# Side-chain replacements in a minibinder for aspartate 1-decarboxylase

The target is aspartate 1-decarboxylase.

Target sequence: MSTDGATTTGTGSDRAPGSLRRPMMIGKIHRATVTQANLHYVGSITVDCDLLDAADLYPGQQVDVVDVTNGSRLTTYVIPGERGAGQVCINGAAAHHVRPGDTVILIAYGTMSSADARHFLPHVVFVDGDNRIVEVSDEPGQVPDGYDLEPSGLPIHDLQVAVGVE

Starting binder: SEREEELAFELRVLRLMQGELAMFRVMAAETKAEVDREAAAGGDPGEIERKRAALKSMRKNIRGLEAFIPKAKVVIAALQ

Predicted structure:
Amino acid sequence: MSTDGATTTGTGSDRAPGSLRRPMMIGKIHRATVTQANLHYVGSITVDCDLLDAADLYPGQQVDVVDVTNGSRLTTYVIPGERGAGQVCINGAAAHHVRPGDTVILIAYGTMSSADARHFLPHVVFVDGDNRIVEVSDEPGQVPDGYDLEPSGLPIHDLQVAVGVE
Amino acid sequence: SEREEELAFELRVLRLMQGELAMFRVMAAETKAEVDREAAAGGDPGEIERKRAALKSMRKNIRGLEAFIPKAKVVIAALQ
Repeated sequence: MSTDGATTTGTGSDRAPGSLRRPMMIGKIHRATVTQANLHYVGSITVDCDLLDAADLYPGQQVDVVDVTNGSRLTTYVIPGERGAGQVCINGAAAHHVRPGDTVILIAYGTMSSADARHFLPHVVFVDGDNRIVEVSDEPGQVPDGYDLEPSGLPIHDLQVAVGVE
Repeated sequence: SEREEELAFELRVLRLMQGELAMFRVMAAETKAEVDREAAAGGDPGEIERKRAALKSMRKNIRGLEAFIPKAKVVIAALQ
């Protein structure tokens, strides 16, 4: 036991093998369309419960929002939206940068042991232009065939119409 | 126990969502009052319409929370 305890707390236990906890991507909603934005509210993001369920996201859980349309990235927390309504609504000051019609990626991180990280399978949700689920995957680097792989200035739903998806 | 930890988590989530609902209700009421005052005063139609759209969006958020909270309470009851 250390005798200089004024500068140390929890000595020994945090250094055990396997005590390191790692932030890992645990869920993602890929290329959703923002449906509303509310200025001047304390920050959150309202998300259709069908999408939260598919991504295994709990109400109040932290997510990062990456705006593919303009390159912005912010951190907020999710609140439940009406199930089946396709709502993705930015609340708060982020609404200055993330606007209705933008394409966004929601990314959730969880902390886990290294042992858990080696076996954890994330929930990756792919949606169409109406924020309806197309596929749920456990492979974060792969996308469905033809899913929004072409760079363009068009909104995601225009790309999906062009490839035969409405 | 694991069940006690689950219950504590679900209670924290419920409390957070109830707070969010209360906040959206206040904001929606304040926004409606602003819209009514500005419309009565002959305010800028574009600004009024933007606030009406915001009010509609806040009401959508309220509906989602109102649907969620009873379900969260059922989960909590099952853990007790």

All structures and outcomes here are computed predictions, untested by experiment.

## Variant 1

Q: What does M to F at position 23, in the binder's first helix, do?

A: The variant ranks about level with the start, which remains the working design. M23 rests against target Y41. The ring also reaches target V42, but binder M27 loses Y41, perhaps cancelling the gain.

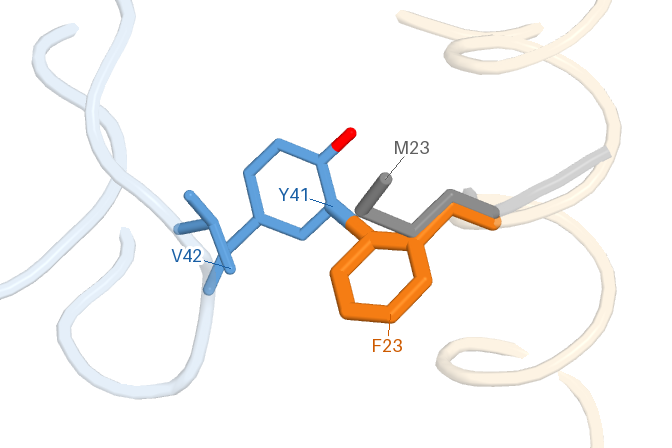
M to F at position 23, with the old side chain gray, the new one orange, and target Y41 and V42 blue. Only one of the repeated predictions is pictured each time, with dashes for its possible hydrogen bonds; the text follows the consensus of the predictions, so the two can differ.

## Variant 2

Q: How does M to G at position 17, in the same helix, fare?

A: It ranks far worse and is dropped. M17 lies against target P59, I79 and P80, and with glycine the binder cannot be placed reliably. This design may depend on that hydrophobic contact.

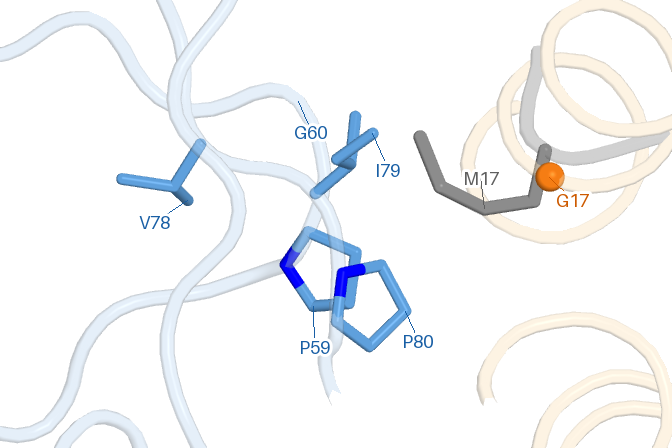
M to G at position 17, overlaid on the earlier pose, near target P59, I79 and P80.

## Variant 3

Q: What about K to Q at position 60, in the second helix?

A: This variant is predicted to bind better and becomes the working design. Glutamine keeps lysine's contact with target Q87 and adds a hydrogen bond to target Q36, a plausible source of the gain. Elsewhere, binder L65 reaches target I79, while binder E20 loses its hydrogen bond to target Y41.

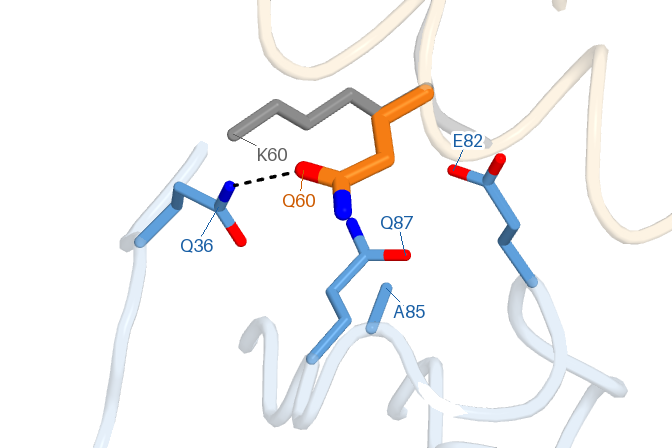
K to Q at position 60, beside target Q36 and Q87.

## Variant 4

Q: What follows from V to L at position 13 with Q to N at position 60?

A: The pair scores far below the working design and is discarded. Binder V13, in the first helix, grazes target P59, and binder Q60 bonds to target Q36. The variant has no dependable pose, and neither replacement can be singled out.

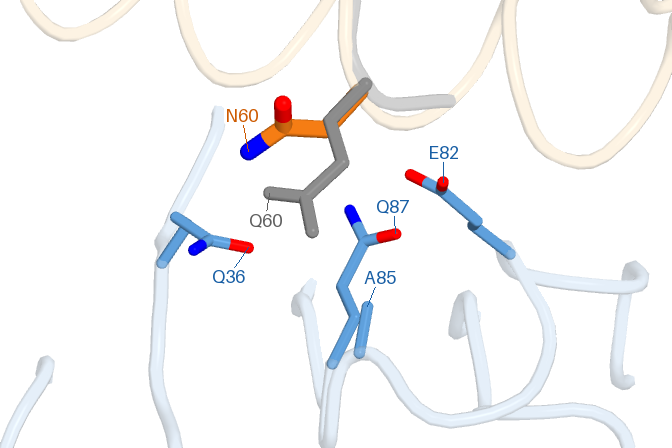
Q to N at position 60, beside target Q36 and Q87.

## Variant 5

Q: How does G to S at position 64, in the second helix, compare?

A: It underperforms in silico, so glycine stays. G64 sits lightly against target P80, G81 and E82. Serine touches G81 and hydrogen-bonds to the P80 backbone, but binder R63 loses its salt bridge to target E82, and binder L65 leaves target I79. These losses seem to outweigh the new bond, even though binder K71 is no longer near the like charge of target R83.

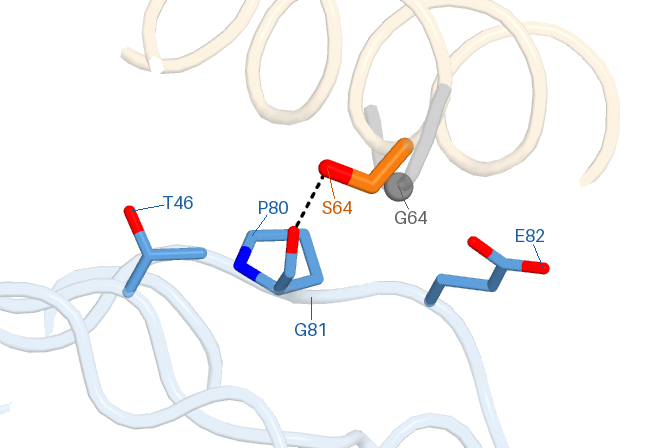
G to S at position 64, facing target P80, G81 and E82.

## Variant 6

Q: What does M to G at position 17 do in the current working design?

A: It is predicted to be harmless, though it is not kept. Contact from this position with target P59, I79 and P80 disappears. Binder L16 now meets P59, and binder E20 regains target Y41 while losing its packing against target Y77. Neighbours may compensate, but the contacts do not establish why glycine is tolerated alongside binder Q60 and not K60.

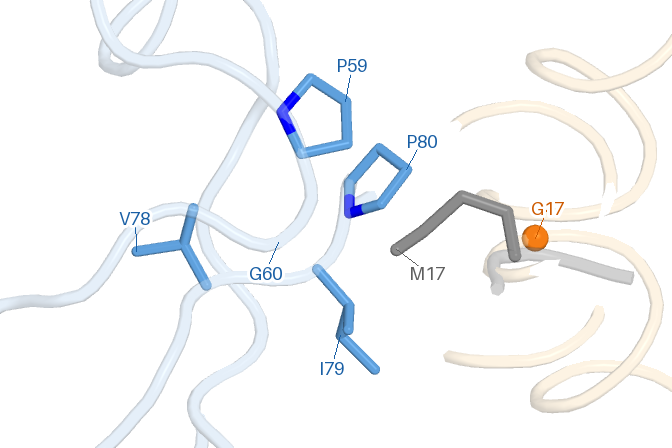
M to G at position 17, near target P59, I79 and P80.

## Variant 7

Q: What happens with F to L at position 9 and V to E at position 13?

A: The variant ranks worse and is set aside. Early in the first helix, F9 leans on target Y58, whereas leucine finds no lasting contact. Binder E13 only skims target Y58 and P59. Either the lost ring or a charge beside this largely nonpolar patch could be responsible.

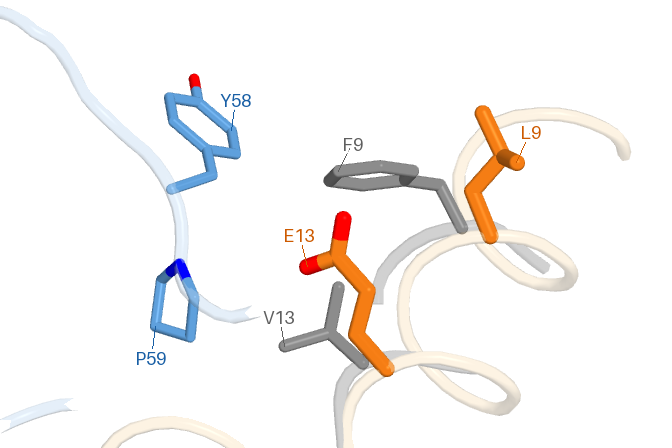
F to L at position 9 and V to E at position 13, by target Y58 and P59.

## Variant 8

Q: How does M to K at position 23 fare?

A: It outperforms the working design in silico by a wide margin and takes its place. Methionine here lies against target Y41 and V42, while lysine only brushes V42. The contacts do not explain the gain, though a flexible, charged side chain may suit a partly exposed site.

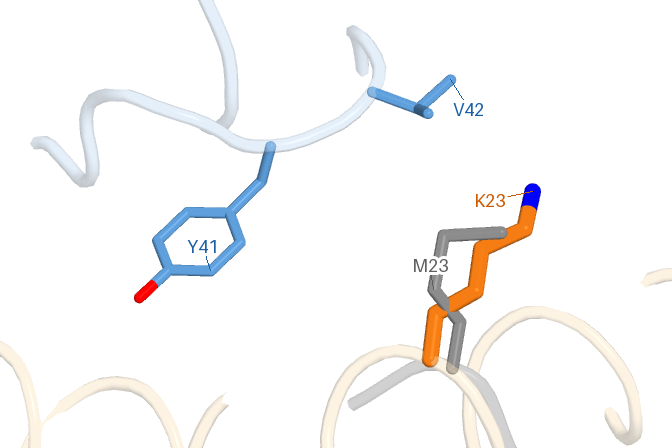
M to K at position 23, next to target Y41 and V42.

## Variant 9

Q: What is the effect of Q to G at position 60?

A: The replacement is predicted to be harmful, so glutamine stays. Glycine gives up the hydrogen bond to target Q36 and most contact with target Q87, and it generally destabilizes helices. New contacts from binder E20 and F24 to target Y41 apparently fail to compensate.

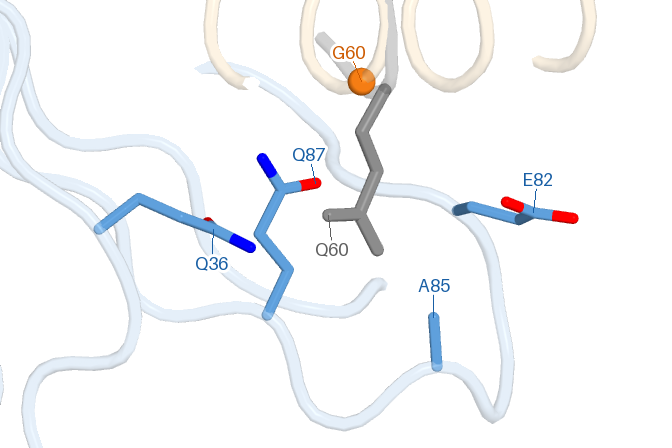
Q to G at position 60, beside target Q36 and Q87.

## Variant 10

Q: What about Q to N at position 60 with R to H at position 63?

A: This variant is predicted to bind worse and is dropped. The shorter N60 only grazes target Q36 and Q87, without the hydrogen bond. Histidine, shorter than arginine and mostly neutral, loses the salt bridge to target E82. Either loss could matter.

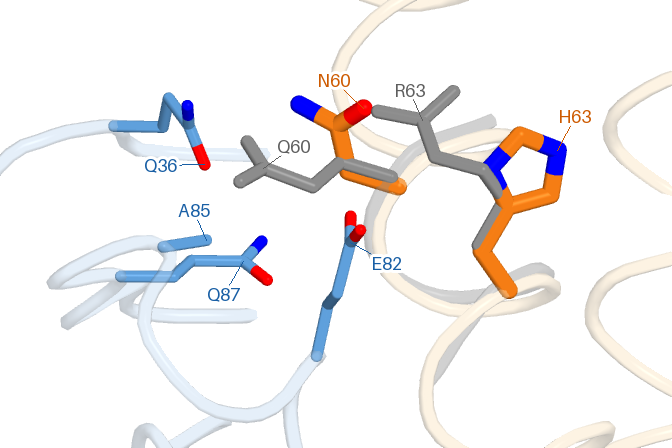
Q to N at position 60 and R to H at position 63, with target Q36, E82 and Q87.

## Variant 11

Q: Where does K to H at position 23 rank?

A: It scores below the working design, which keeps lysine. Histidine settles against target Y41 and V42, where lysine makes only slight contact with V42. As with methionine and phenylalanine, more packing here does not appear to help.

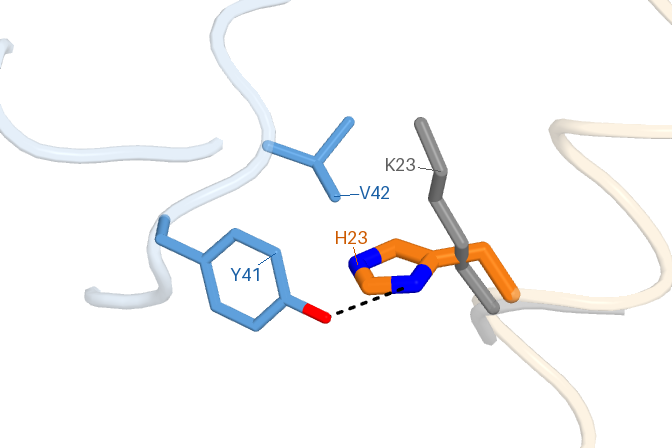
K to H at position 23, next to target Y41 and V42.

## Variant 12

Q: What comes of E to W at position 20 with Q to N at position 60?

A: The pair ranks far worse and is not kept. In the first helix, E20 hydrogen-bonds to target Y77 and rests on Y77 and I79. Tryptophan loses that bond and spreads onto target P59 and G60, while binder N60 leaves target Q36 and Q87 for G81 and E82.

The binder shifts, gaining contacts with target Y58 but parting its M17 from target I79 and P80, and its F24 from target N91. The bulky ring may drive this, although its effect is not isolated.

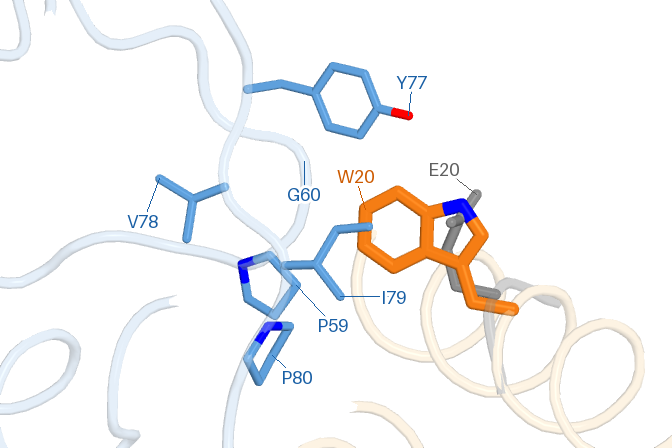
E to W at position 20, with the old binder overlaid on the new pose, near target P59, G60, Y77 and I79.

## Variant 13

Q: How do A to N at position 54 and N to T at position 61 fare together?

A: They score above the working design, and both second-helix replacements are carried forward. Position 54 stays marginal, brushing target Q36 and A37 instead of N38. Threonine keeps asparagine's hydrogen bonds to target T46 and Q87, loses the one to N91, and adds contact with I79, which may suit its methyl group.

Binder E10 and V13 also engage target Y58, and binder S57 gains a backbone hydrogen bond to target Q87, while binder Q60 loses its bond to target Q36. Neither replacement can take sole credit.

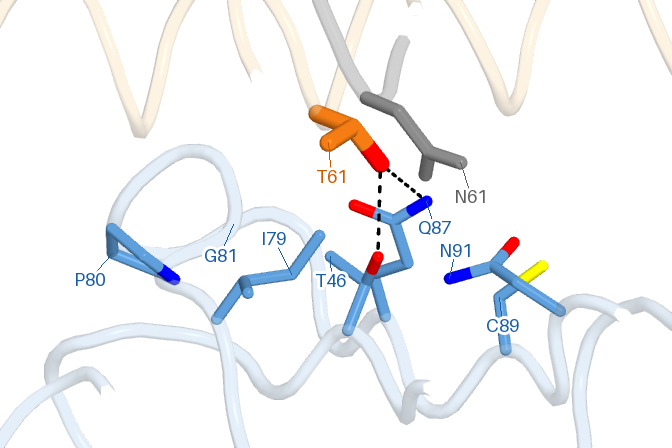
N to T at position 61, among target T46, I79, Q87 and N91.

## Variant 14

Q: What does G to L at position 64 do?

A: The variant is predicted to bind far worse and is discarded. Glycine lies close to target P80, G81 and E82, and with leucine no trustworthy pose emerges. Together with the serine result, this suggests there is little room for a side chain.

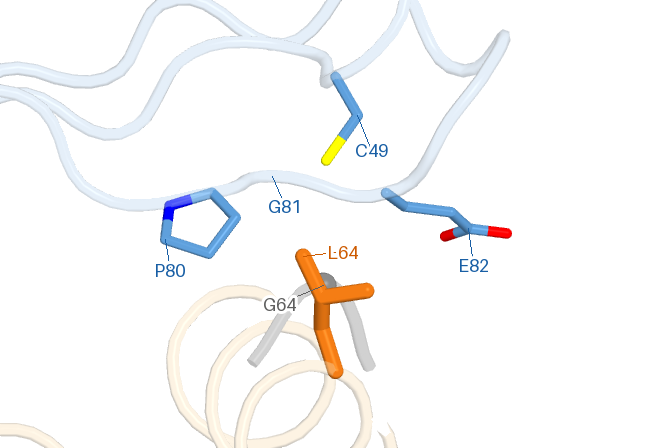
G to L at position 64, facing target P80, G81 and E82.

## Variant 15

Q: How does E to D at position 10, in the first helix, compare?

A: It ranks about the same, and the working design keeps glutamate. The shorter aspartate loses the hydrogen bond to target Y58 and finds no steady partner, so that bond probably contributes little.

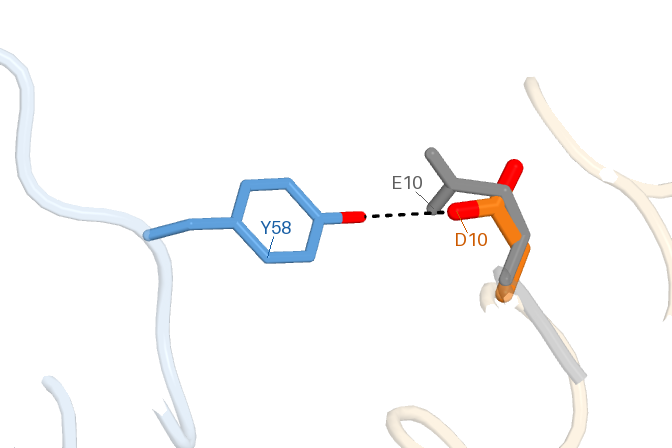
E to D at position 10, by target Y58.

## Variant 16

Q: What happens with F to I at position 68, in the second helix?

A: The variant underperforms in silico, so phenylalanine stays. Its ring spans target P59 and P80, whereas isoleucine reaches only P80. Binder E10 and V13 also lose target Y58, and binder M17 loses target I79, suggesting that the ring helps seat the first helix too.

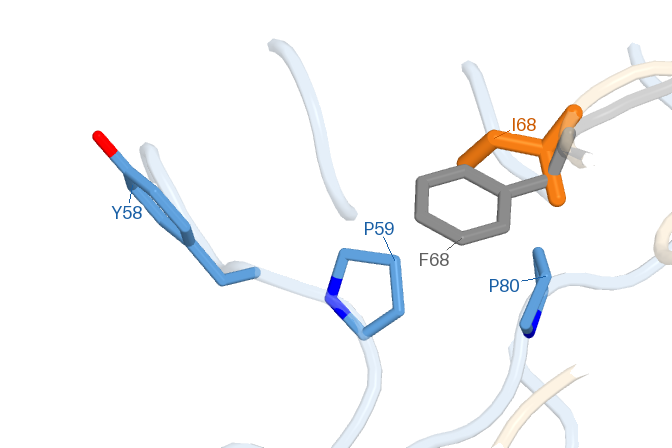
F to I at position 68, near target Y58, P59 and P80.

## What the target favors

The best design is variant 13, which ranks far better than the start and has a confidently predicted interface. It carries M to K at position 23, A to N at position 54, K to Q at position 60 and N to T at position 61.

Final binder: SEREEELAFELRVLRLMQGELAKFRVMAAETKAEVDREAAAGGDPGEIERKRANLKSMRQTIRGLEAFIPKAKVVIAALQ

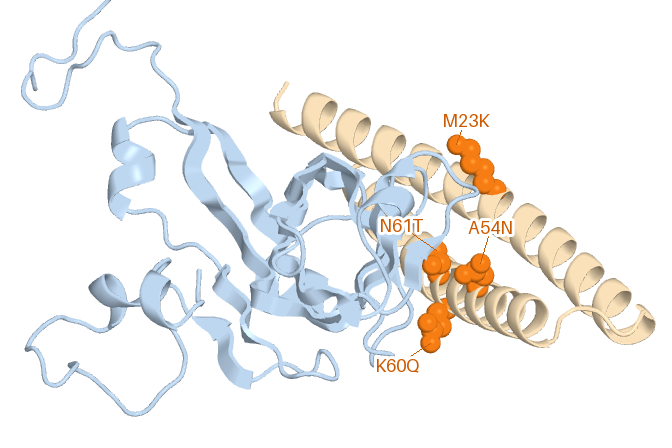
The final complex, with the target pale blue, the binder pale orange, and side chains that differ from the start as orange spheres.

The predictions favor nonpolar cover for target Y58, P59, I79 and P80, supplied by binder F9, V13, M17, F24, L65 and F68. The case for a ring is clearest at position 68, while the need for M17 depends on the surrounding sequence.

Beside this patch, they favor polar side chains of suitable reach. In the final model, binder E20 bonds to target Y41 and Y77, binder T61 to target T46 and Q87, and binder R63 to target E82, although these positions change only in paired replacements. Single replacements support glutamine at position 60, against target Q87, and lysine at position 23, which ends up against target Y41.

The predictions disfavor serine or leucine in place of binder G64, glycine at position 60 and isoleucine at position 68. They also disfavor the pairs that remove binder F9, shorten Q60 and R63, or put tryptophan at position 20.